Designing a minibinder against the AbiEi antitoxin C-terminal domain

Let's begin with the surface the binder has to cover. It is a patch of helix, strand and loop, rich in phenylalanine, with arginine and lysine close by and a few small or polar residues at the edges. An aromatic patch like this generally welcomes nonpolar side chains that fit its shape, while its basic residues can pair with acids. The target is the AbiEi antitoxin C-terminal domain-containing protein, from Bacteria; AbiEi is the antitoxin half of a toxin–antitoxin system linked to phage defence.

The target sequence is: MYILNAQDRKVNLDRYALANMLYAPSYVSLEAALNFYGLIPERVTDVTSVSTRKTMQFKNDLGNFTYQHIHPKAFRGFKKAGEGADSFFLAEPEKAVVDFLYLNLHRFDGNTQQILEESYRFQNIEDLSAKRLLELAKLFETKKLMRVVRDLARWIKEAQSLPAGRE

The binder is a 79-residue minibinder, and it starts as: MKKYKVHIIDEEDEEYDGIAEVDPNEDDPAKDEAKVYYPSKKKNAIKSGLFVPNLADPNTAFLVLPDGEILKIILLKEL

Computed backbone of the complex, before any changes:
């Protein structure tokens, strides 16, 4: 499975620190965080964050920086990463997923596993905590999100129970 | 718990001086809670929320309220 190599992590850390400086309070989440954790294979040029402030975008020589609004009650599940001047706030892996699901919820009208696996190419989901996903999803107080996250939790548990070598 | 004399800027750019009581989260500093007291035009305000430090400027933080209001907090002096 792909983990960002040291050089890619260094370049991302510089831009992630800038993202946190440009529009605060915020944390890196969504596609950028999902790729950082190896949950999706696609590298994005945007640094994607969430904020309690209104949705915003900045473009400069270091890239495109986007901020999507979430309610303050859901502004949880992130941690400090990086060091010194390169510090930034980053979603926990489970919160990057829940933030992503919430903000794309209109896309989840069918089979959750099929959409995540085929349309978004989610991988390594067996490394996620089903319990933590459900806890974080509750913060959004949204019934559809809870159903989608329960579907994901079932997929995770099935993936964790498969014997080695199964396709 | 830490107490600070603070300068507060609200979302309408109104400015106040007040006191912040920050309750640190030993497990995760990004989850600190705070209560801020200041005189507003109508009456004394007491606001509570998530205390998010500005990592680029350690004398500045944000108080993120449950209702969506954000206060900019400038730490003047630890009491």
């Amino acid at each position: 499975m792909y983990i960002l190599n040291a050089q890619d992590r260094k370049v991302n850390l510089d831009r992630y620190a800038l993202a946190n400086m440009l529009y605060a309070p915020s944390y890196v989440s969504l596609e950028a965080a999902l790729n950082f954790y190896g949950l999706i294979p696609e590298r994005v040029t945007d640094v994607t964050s969430v904020s309690t402030r209104k949705t915003m975008q900045f473009k400069n020589d270091l890239g495109n920086f986007t901020y999507q609004h979430i309610h303050p009650k859901a502004f949880r599940g992130f941690k400090k990463a990086g060091e010194g001047a390169d510090s930034f706030f980053l979603a926990e892996p489970e919160k990057a997923v829940v933030d992503f699901l919430y903000l794309n919820l209109h896309r989840f009208d069918g089979n959750t596993q099929q959409i995540l696996e085929e349309s978004y190419r989610f991988q390594n989901i067996e490394d996620l905590s089903a319990k933590r996903l459900l806890e974080l999803a509750k913060l959004f107080e949204t019934k559809k999100l809870m159903r989608v996250v329960r579907d994901l939790a079932r997929w995770i548990k099935e993936a964790q129970s498969l014997p080695a070598g199964r396709e | 718990m830490k107490k600070y004399k603070v300068h507060i800027i609200d979302e309408e750019d109104e400015e106040y001086d007040g006191i912040a009581e920050v309750d640190p989260n030993e497990d995760d500093p990004a989850k600190d809670e705070a209560k801020v007291y200041y005189p507003s035009k109508k009456k004394n305000a007491i606001k509570s929320g998530l205390f998010v430090p500005n990592l680029a400027d350690p004398n500045t933080a944000f108080l993120v309220l449950p209702d969506g209001e954000i206060l900019k907090i400038i730490l003047l002096k630890e009491l």

Everything here is computed, not measured: the complexes are predicted structures, and each variant is judged by how good its predicted interface looks. For the starting design, the modelling settles on no dependable placement against the target, so there are no trustworthy contacts to read yet. It is our first parent. Each variant is compared with the parent of the moment, and replaces it only if it is predicted to be better.

Variant 1. We start on strand 4 of the binder with L50M, which trades one flexible nonpolar side chain for another. The predicted effect is neutral, and the parent stays. Neither Leu50 nor Met50 comes with a dependable placement, so there is no contact to compare. The similar size and greasiness of the two side chains may be why little changes.

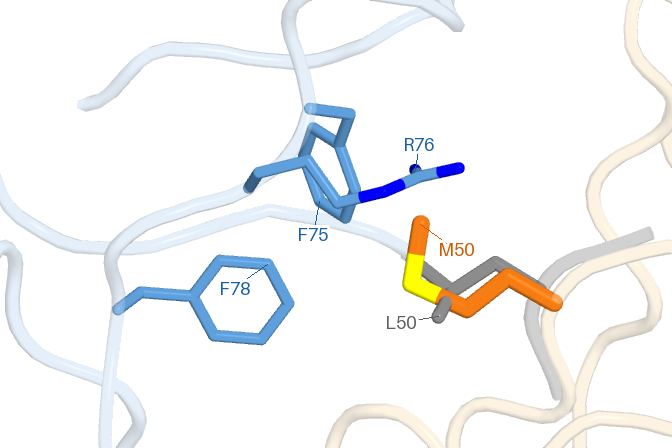
Close-up of L50M, with the old side chain in gray, the new one in orange, and the target's Phe75, Arg76 and Phe78 in blue. Only one of the repeated predictions is pictured each time, with dashes for its possible hydrogen bonds; a bond that most other predictions lack is treated as absent in the text.

Variant 2. Now to strand 6, and the swap I70F, which puts an aromatic ring where a branched aliphatic chain was. The modelled interface is about as good as before, so the parent is kept. The binder is still not placed reliably, before or after the swap, and the contacts cannot tell us whether the ring finds a partner.

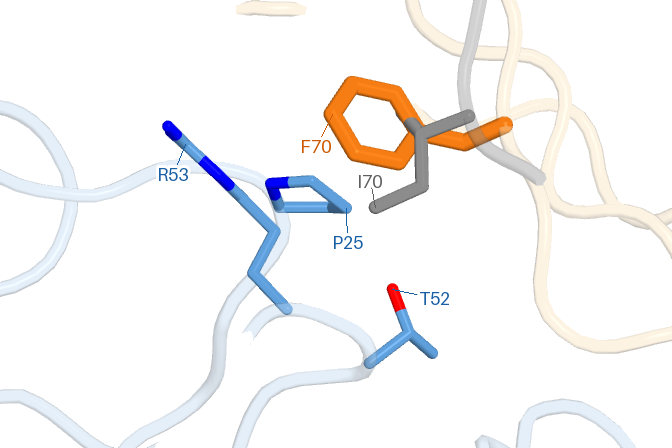
Close-up of I70F, with the target's Pro25, Thr52 and Arg53 drawn.

Variant 3. Back on strand 4, L50G removes the side chain of residue 50 altogether. This one is a poorer predicted binder, and the parent stays. With no reliable placement on either side of the comparison, the reason has to stay tentative: glycine offers no nonpolar surface, and that loss may hurt.

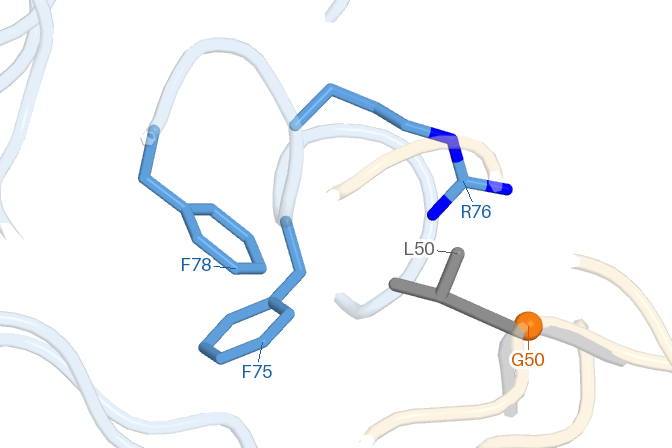
Close-up of L50G, with the target's Phe75, Arg76 and Phe78 drawn.

Variant 4. Two swaps arrive together: E33M on strand 3 and L55M in a loop. The modelled interface deteriorates, and neither is carried forward. E33M removes a negative charge, while L55M keeps a nonpolar side chain of similar size. It is tempting to blame the lost charge, but the pair is never separated here, and no dependable contacts exist to settle it.

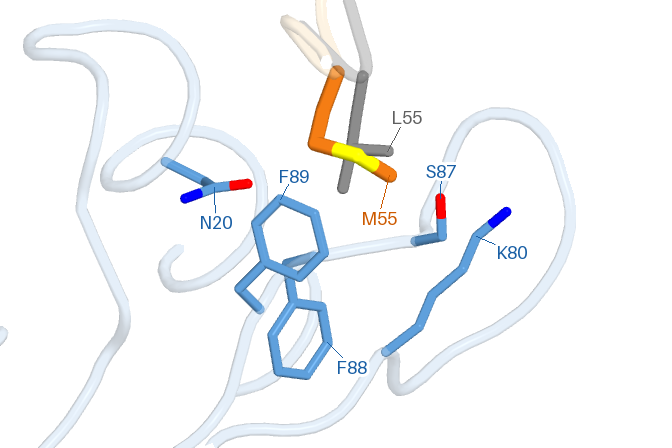
Close-up of L55M, with the target's Asn20, Lys80, Ser87, Phe88 and Phe89 drawn.

Variant 5. In the loop ahead of strand 3, A30P swaps a small alanine for a proline. The predicted effect is strongly positive, and this variant becomes the new parent. The model now places the binder with confidence, and Pro30 lies against the target's Phe78. A plausible reason is that proline's larger nonpolar surface suits an aromatic neighbour better than alanine's single methyl group.

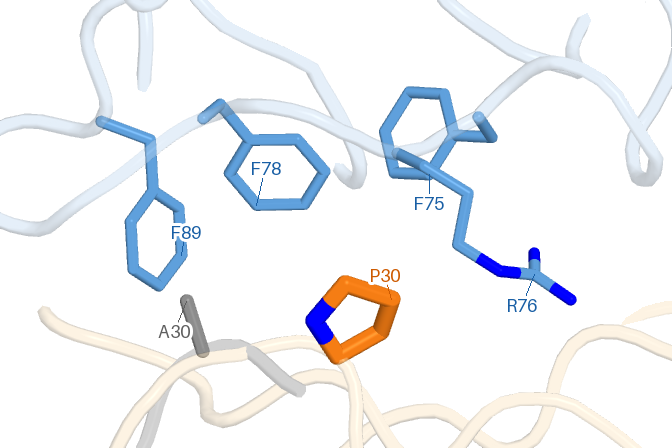
Close-up of A30P, with the target's Phe75, Arg76, Phe78 and Phe89 drawn.

Variant 6. With contacts to read at last, we return to the loop at residue 55 for L55F. It is a far poorer predicted binder, and the parent holds. Yet the contact list is identical: Leu55 and Phe55 both sit against the target's Lys80, Ser87, Phe88 and Phe89. The contacts do not explain the drop. The ring may simply be too bulky for the space leucine fills.

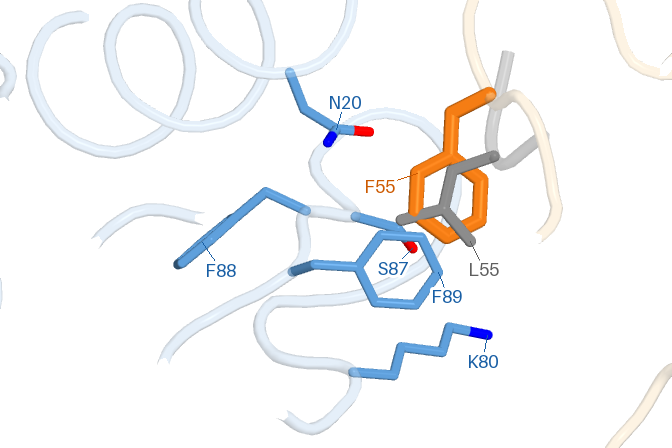
Close-up of L55F, with the target's Asn20, Lys80, Ser87, Phe88 and Phe89 drawn.

Variant 7. Another pair: L50R on strand 4 and F62Y on strand 5. The modelled interface deteriorates badly, and both swaps are dropped. In the parent, Leu50 lies along the target's Arg76, and Phe62 covers Ala24 and Pro25. In the variant the reliable placement itself is gone. Setting an arginine beside the target's arginine invites charge repulsion, a likely contributor, though the share due to F62Y is unknown.

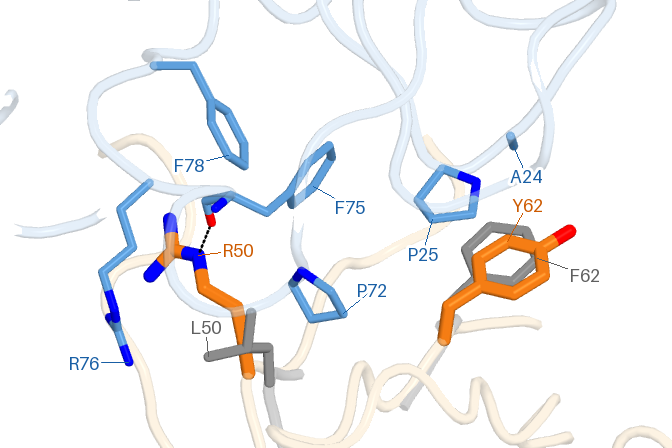
Close-up of L50R and F62Y, with the target's Ala24, Pro25, Pro72, Phe75, Arg76 and Phe78 drawn.

Variant 8. Strand 4 takes two tyrosines at once, L50Y and V52Y. Again the predicted effect is strongly negative, and the parent remains. Before the swaps, Leu50 meets the target's Arg76, while Val52 nestles against Pro25 and Phe89. Afterwards the model no longer places the binder dependably. Two large rings in place of two compact aliphatic chains probably ask for more room than there is, but we cannot say which does the harm.

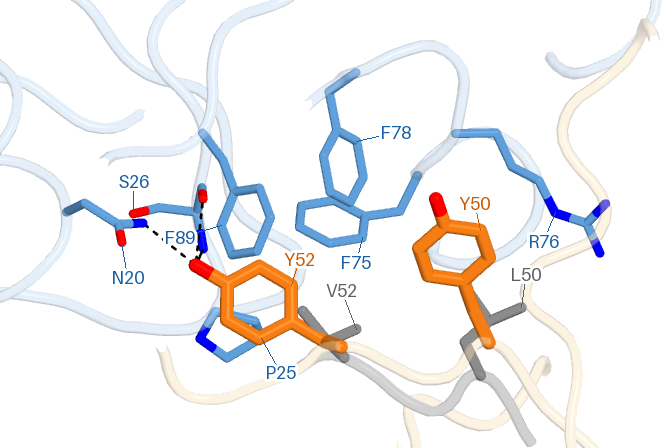
Close-up of V52Y and L50Y, with the target's Asn20, Pro25, Ser26, Phe75, Arg76, Phe78 and Phe89 drawn.

Variant 9. On strand 3, D32E lengthens an acidic side chain and keeps its charge. The result is a poorer predicted binder, so the swap is not kept. Neither Asp32 nor Glu32 holds a lasting contact with the target, and the contacts give no reason for the decline.

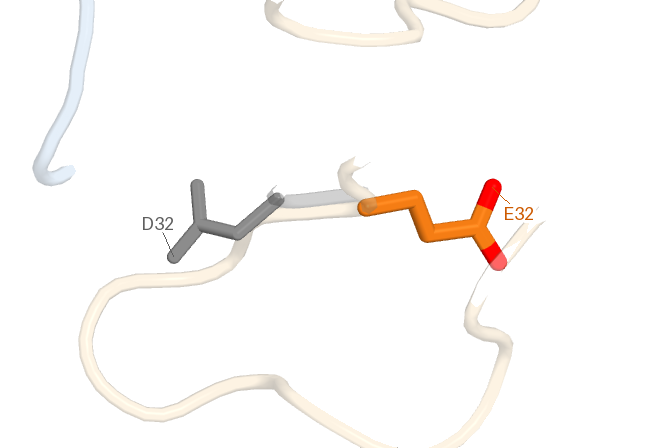
Close-up of D32E, with the old binder laid onto the new pose; no target residue is close enough to be drawn.

Variant 10. One residue earlier, in the loop, K31P replaces a long charged side chain with a compact nonpolar one. The modelled interface improves, and the new parent carries both A30P and K31P. Lys31 had no stable partner. Pro31 rests against the target's Arg76 and Phe78, and its backbone hydrogen-bonds to Arg76. Proline's nonpolar surface is probably a better match for Phe78 than a charged lysine.

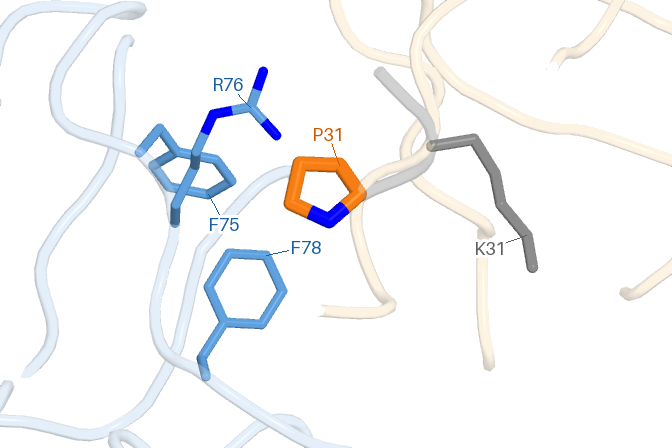
Close-up of K31P, with the target's Phe75, Arg76 and Phe78 drawn.

Variant 11. E33D, on strand 3, keeps the negative charge but shortens the side chain. This is a much poorer predicted binder, and the parent stands. Glu33 forms a salt bridge with the target's Arg76; Asp33 reaches nothing lastingly. The binder's Asp32 takes over that salt bridge and Leu50 moves against Arg76 and Phe78, while Pro31 loses its packing on both. Aspartate's shorter reach is the likely culprit.

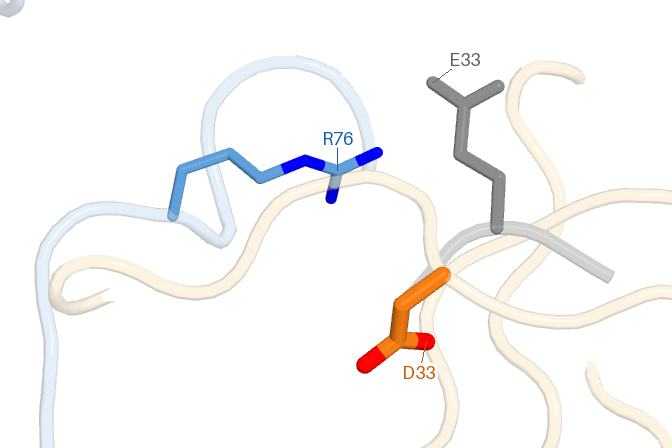
Close-up of E33D, with the target's Arg76 drawn.

Variant 12. The same kind of question in the loop before strand 3: D28E adds length to an acid. Here the predicted effect is close to nil, and the parent is unchanged. Asp28 and Glu28 behave alike, each forming a salt bridge with the target's Arg132 while sitting near the negative charge of Glu92. With charge and contacts both preserved, a level result is what one would expect.

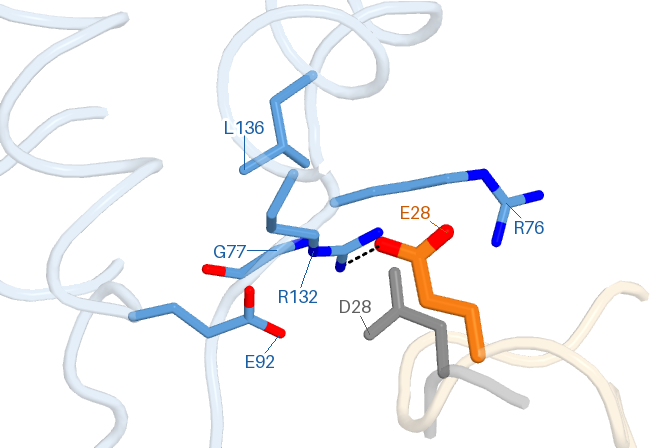
Close-up of D28E, with the target's Arg76, Gly77, Glu92, Arg132 and Leu136 drawn.

Variant 13. What if residue 30, in its loop, carries a charge? P30D is a poorer predicted binder, and proline stays. Pro30 covers the target's Phe78 and Phe89. Asp30 leaves both, lies against Arg76, and uses its side chain to hydrogen-bond to the backbone of Gly77, but it also comes close to Glu92, another acid. Leu50 gains contact with Arg76, and Pro31 loses its backbone hydrogen bond there. Giving up nonpolar cover on two phenylalanines is probably the main cost.

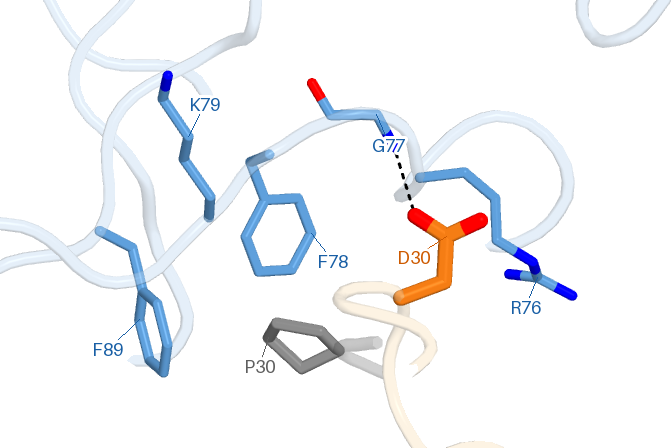
Close-up of P30D, with the target's Arg76, Gly77, Phe78, Lys79 and Phe89 drawn.

Variant 14. Two nonpolar residues grow together: V52F on strand 4 and V64I on strand 5. The modelled interface deteriorates sharply, and the parent is retained. Oddly, contacts increase. Phe52 reaches the target's Pro25, Ser26, Phe75, Phe78 and Phe89, where Val52 met Pro25 and Phe75; Ile64 adds Pro25 and Phe75 to Thr52 and Pro72. Elsewhere, Phe62 lets go of Pro25, and Pro31 loses its hydrogen bond to Arg76. Crowding is a reasonable guess, with the blame unassigned between the two.

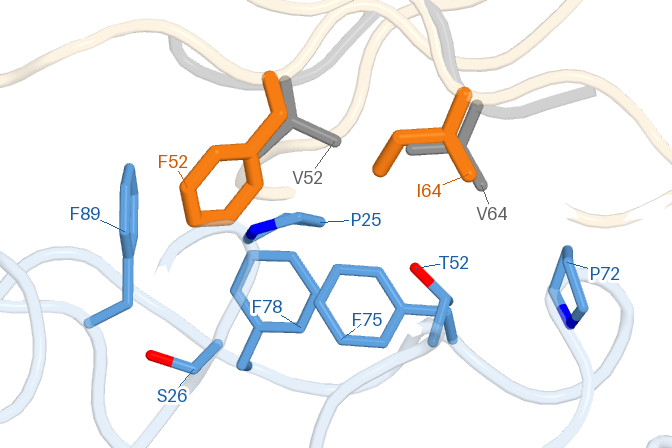
Close-up of V52F and V64I, with the target's Pro25, Ser26, Thr52, Pro72, Phe75, Phe78 and Phe89 drawn.

Variant 15. P30A puts the original alanine back in the loop, this time with Pro31 beside it. The predicted effect is negligible, and the parent is kept. Ala30 only grazes the target's Arg76 and Phe78, where Pro30 covered Phe78 and Phe89, and Pro31's hydrogen bond goes too. In return, Pro29 settles against Glu92 and Val52 against Phe89. Those gains may offset the losses.

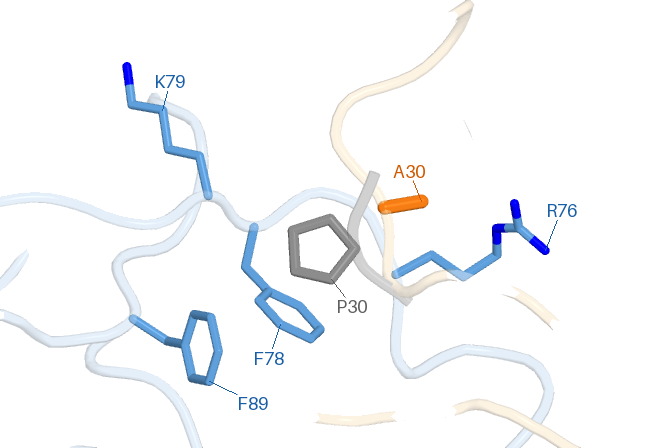
Close-up of P30A, with the target's Arg76, Phe78, Lys79 and Phe89 drawn.

Variant 16. P29D in the loop comes paired with K72L on strand 6. Together they make a better predicted binder, and both join the parent. Pro29 had little more than a light touch on the target's Phe78; Asp29 lies against Lys79, an oppositely charged neighbour that may favour it, though Glu92 is uncomfortably near. Residue 72 has no lasting target contact before or after, and Pro31's hydrogen bond to Arg76 disappears. The gain belongs to the pair, since neither swap is tried alone.

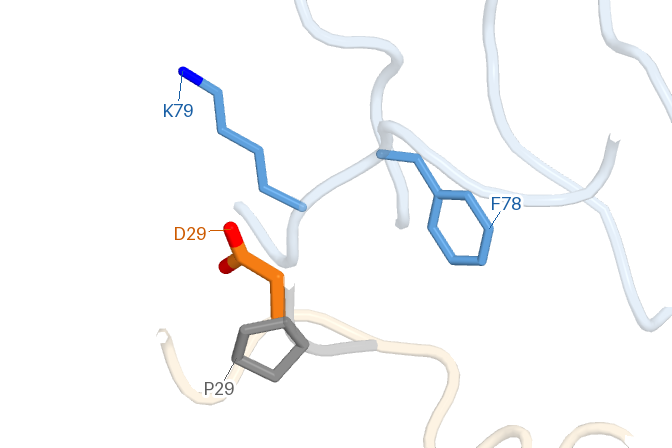
Close-up of P29D, with the target's Phe78 and Lys79 drawn.

Variant 17. E26D, in a loop, travels with V52I on strand 4. The modelled interface holds level, and the parent stays. Residue 26 meets nothing on the target in either form. Ile52 keeps all of Val52's neighbours: the target's Pro25, Phe75 and Phe89. One extra carbon on an aliphatic side chain seems to be tolerated here.

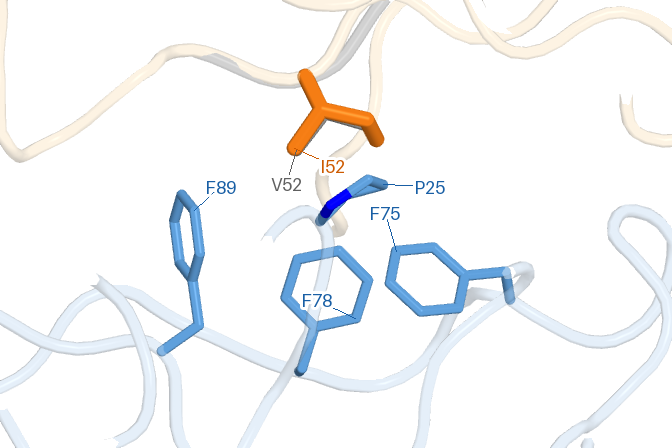
Close-up of V52I, with the target's Pro25, Phe75, Phe78 and Phe89 drawn.

Variant 18. Finally, L50E places an acid on strand 4. It is a far poorer predicted binder, and the swap is rejected. Leu50 makes only light contact with the target's Pro72, Phe75 and Arg76. Glu50 does form a salt bridge with Arg76, but Glu33 loses its own. The likely lesson is that one acid has replaced another at the same arginine, at the expense of a nonpolar side chain.

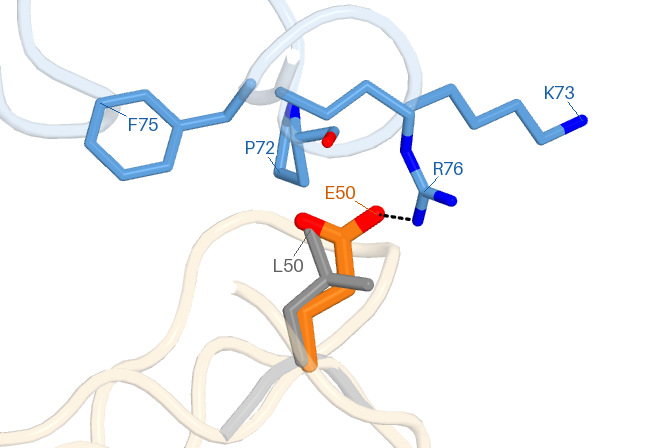
Close-up of L50E, with the target's Pro72, Lys73, Phe75 and Arg76 drawn.

So the best predicted design is the parent from variant 16, carrying P29D, A30P, K31P and K72L. Its modelled interface is confident and far better than that of the start.

The final sequence is: MKKYKVHIIDEEDEEYDGIAEVDPNEDDDPPDEAKVYYPSKKKNAIKSGLFVPNLADPNTAFLVLPDGEILLIILLKEL

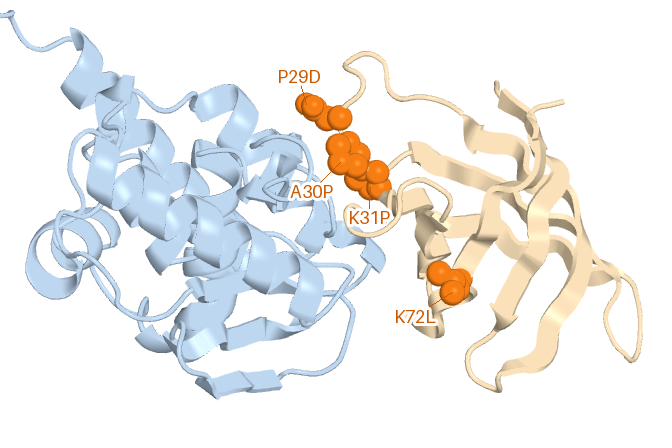
The whole final complex, with the target in pale blue, the binder in pale orange, and the side chains that differ from the start as orange spheres.

What, then, does this target want from a binder? The predictions favor compact nonpolar side chains over its phenylalanines, and one well-placed acid for Arg76.

In the binder's loop, proline at 31 is favored over lysine, beside the target's Phe75, Arg76 and Phe78. Proline at 30 helps greatly when Lys31 is still present, but alanine does about as well once Pro31 is there; aspartate does worse. Asp29, near Lys79, is favored only as a partner of K72L.

At 33, keep glutamate for its salt bridge with Arg76, because aspartate falls well short. At 50, keep a nonpolar side chain: glycine and glutamate both lose ground, and arginine and tyrosine fail in pairs.

At 52, valine suits Pro25, Phe75 and Phe89. Isoleucine looks acceptable, while the aromatic swaps do badly, though always in company. At 55, leucine serves Lys80, Ser87, Phe88 and Phe89, and phenylalanine is clearly disfavored.

Phe62 over Ala24 and Pro25, Val64 by Thr52 and Pro72, Ile70 by Pro25 and Arg53, and Pro53 on Phe89 complete the nonpolar face. The evidence for these four is thinner, as none is tested alone in a confidently placed complex.

Avoid, then, extra bulk where valine or leucine already fits, and charge where a phenylalanine needs cover. And do not simply count contacts: variant 14 gains several and is still predicted to be much worse.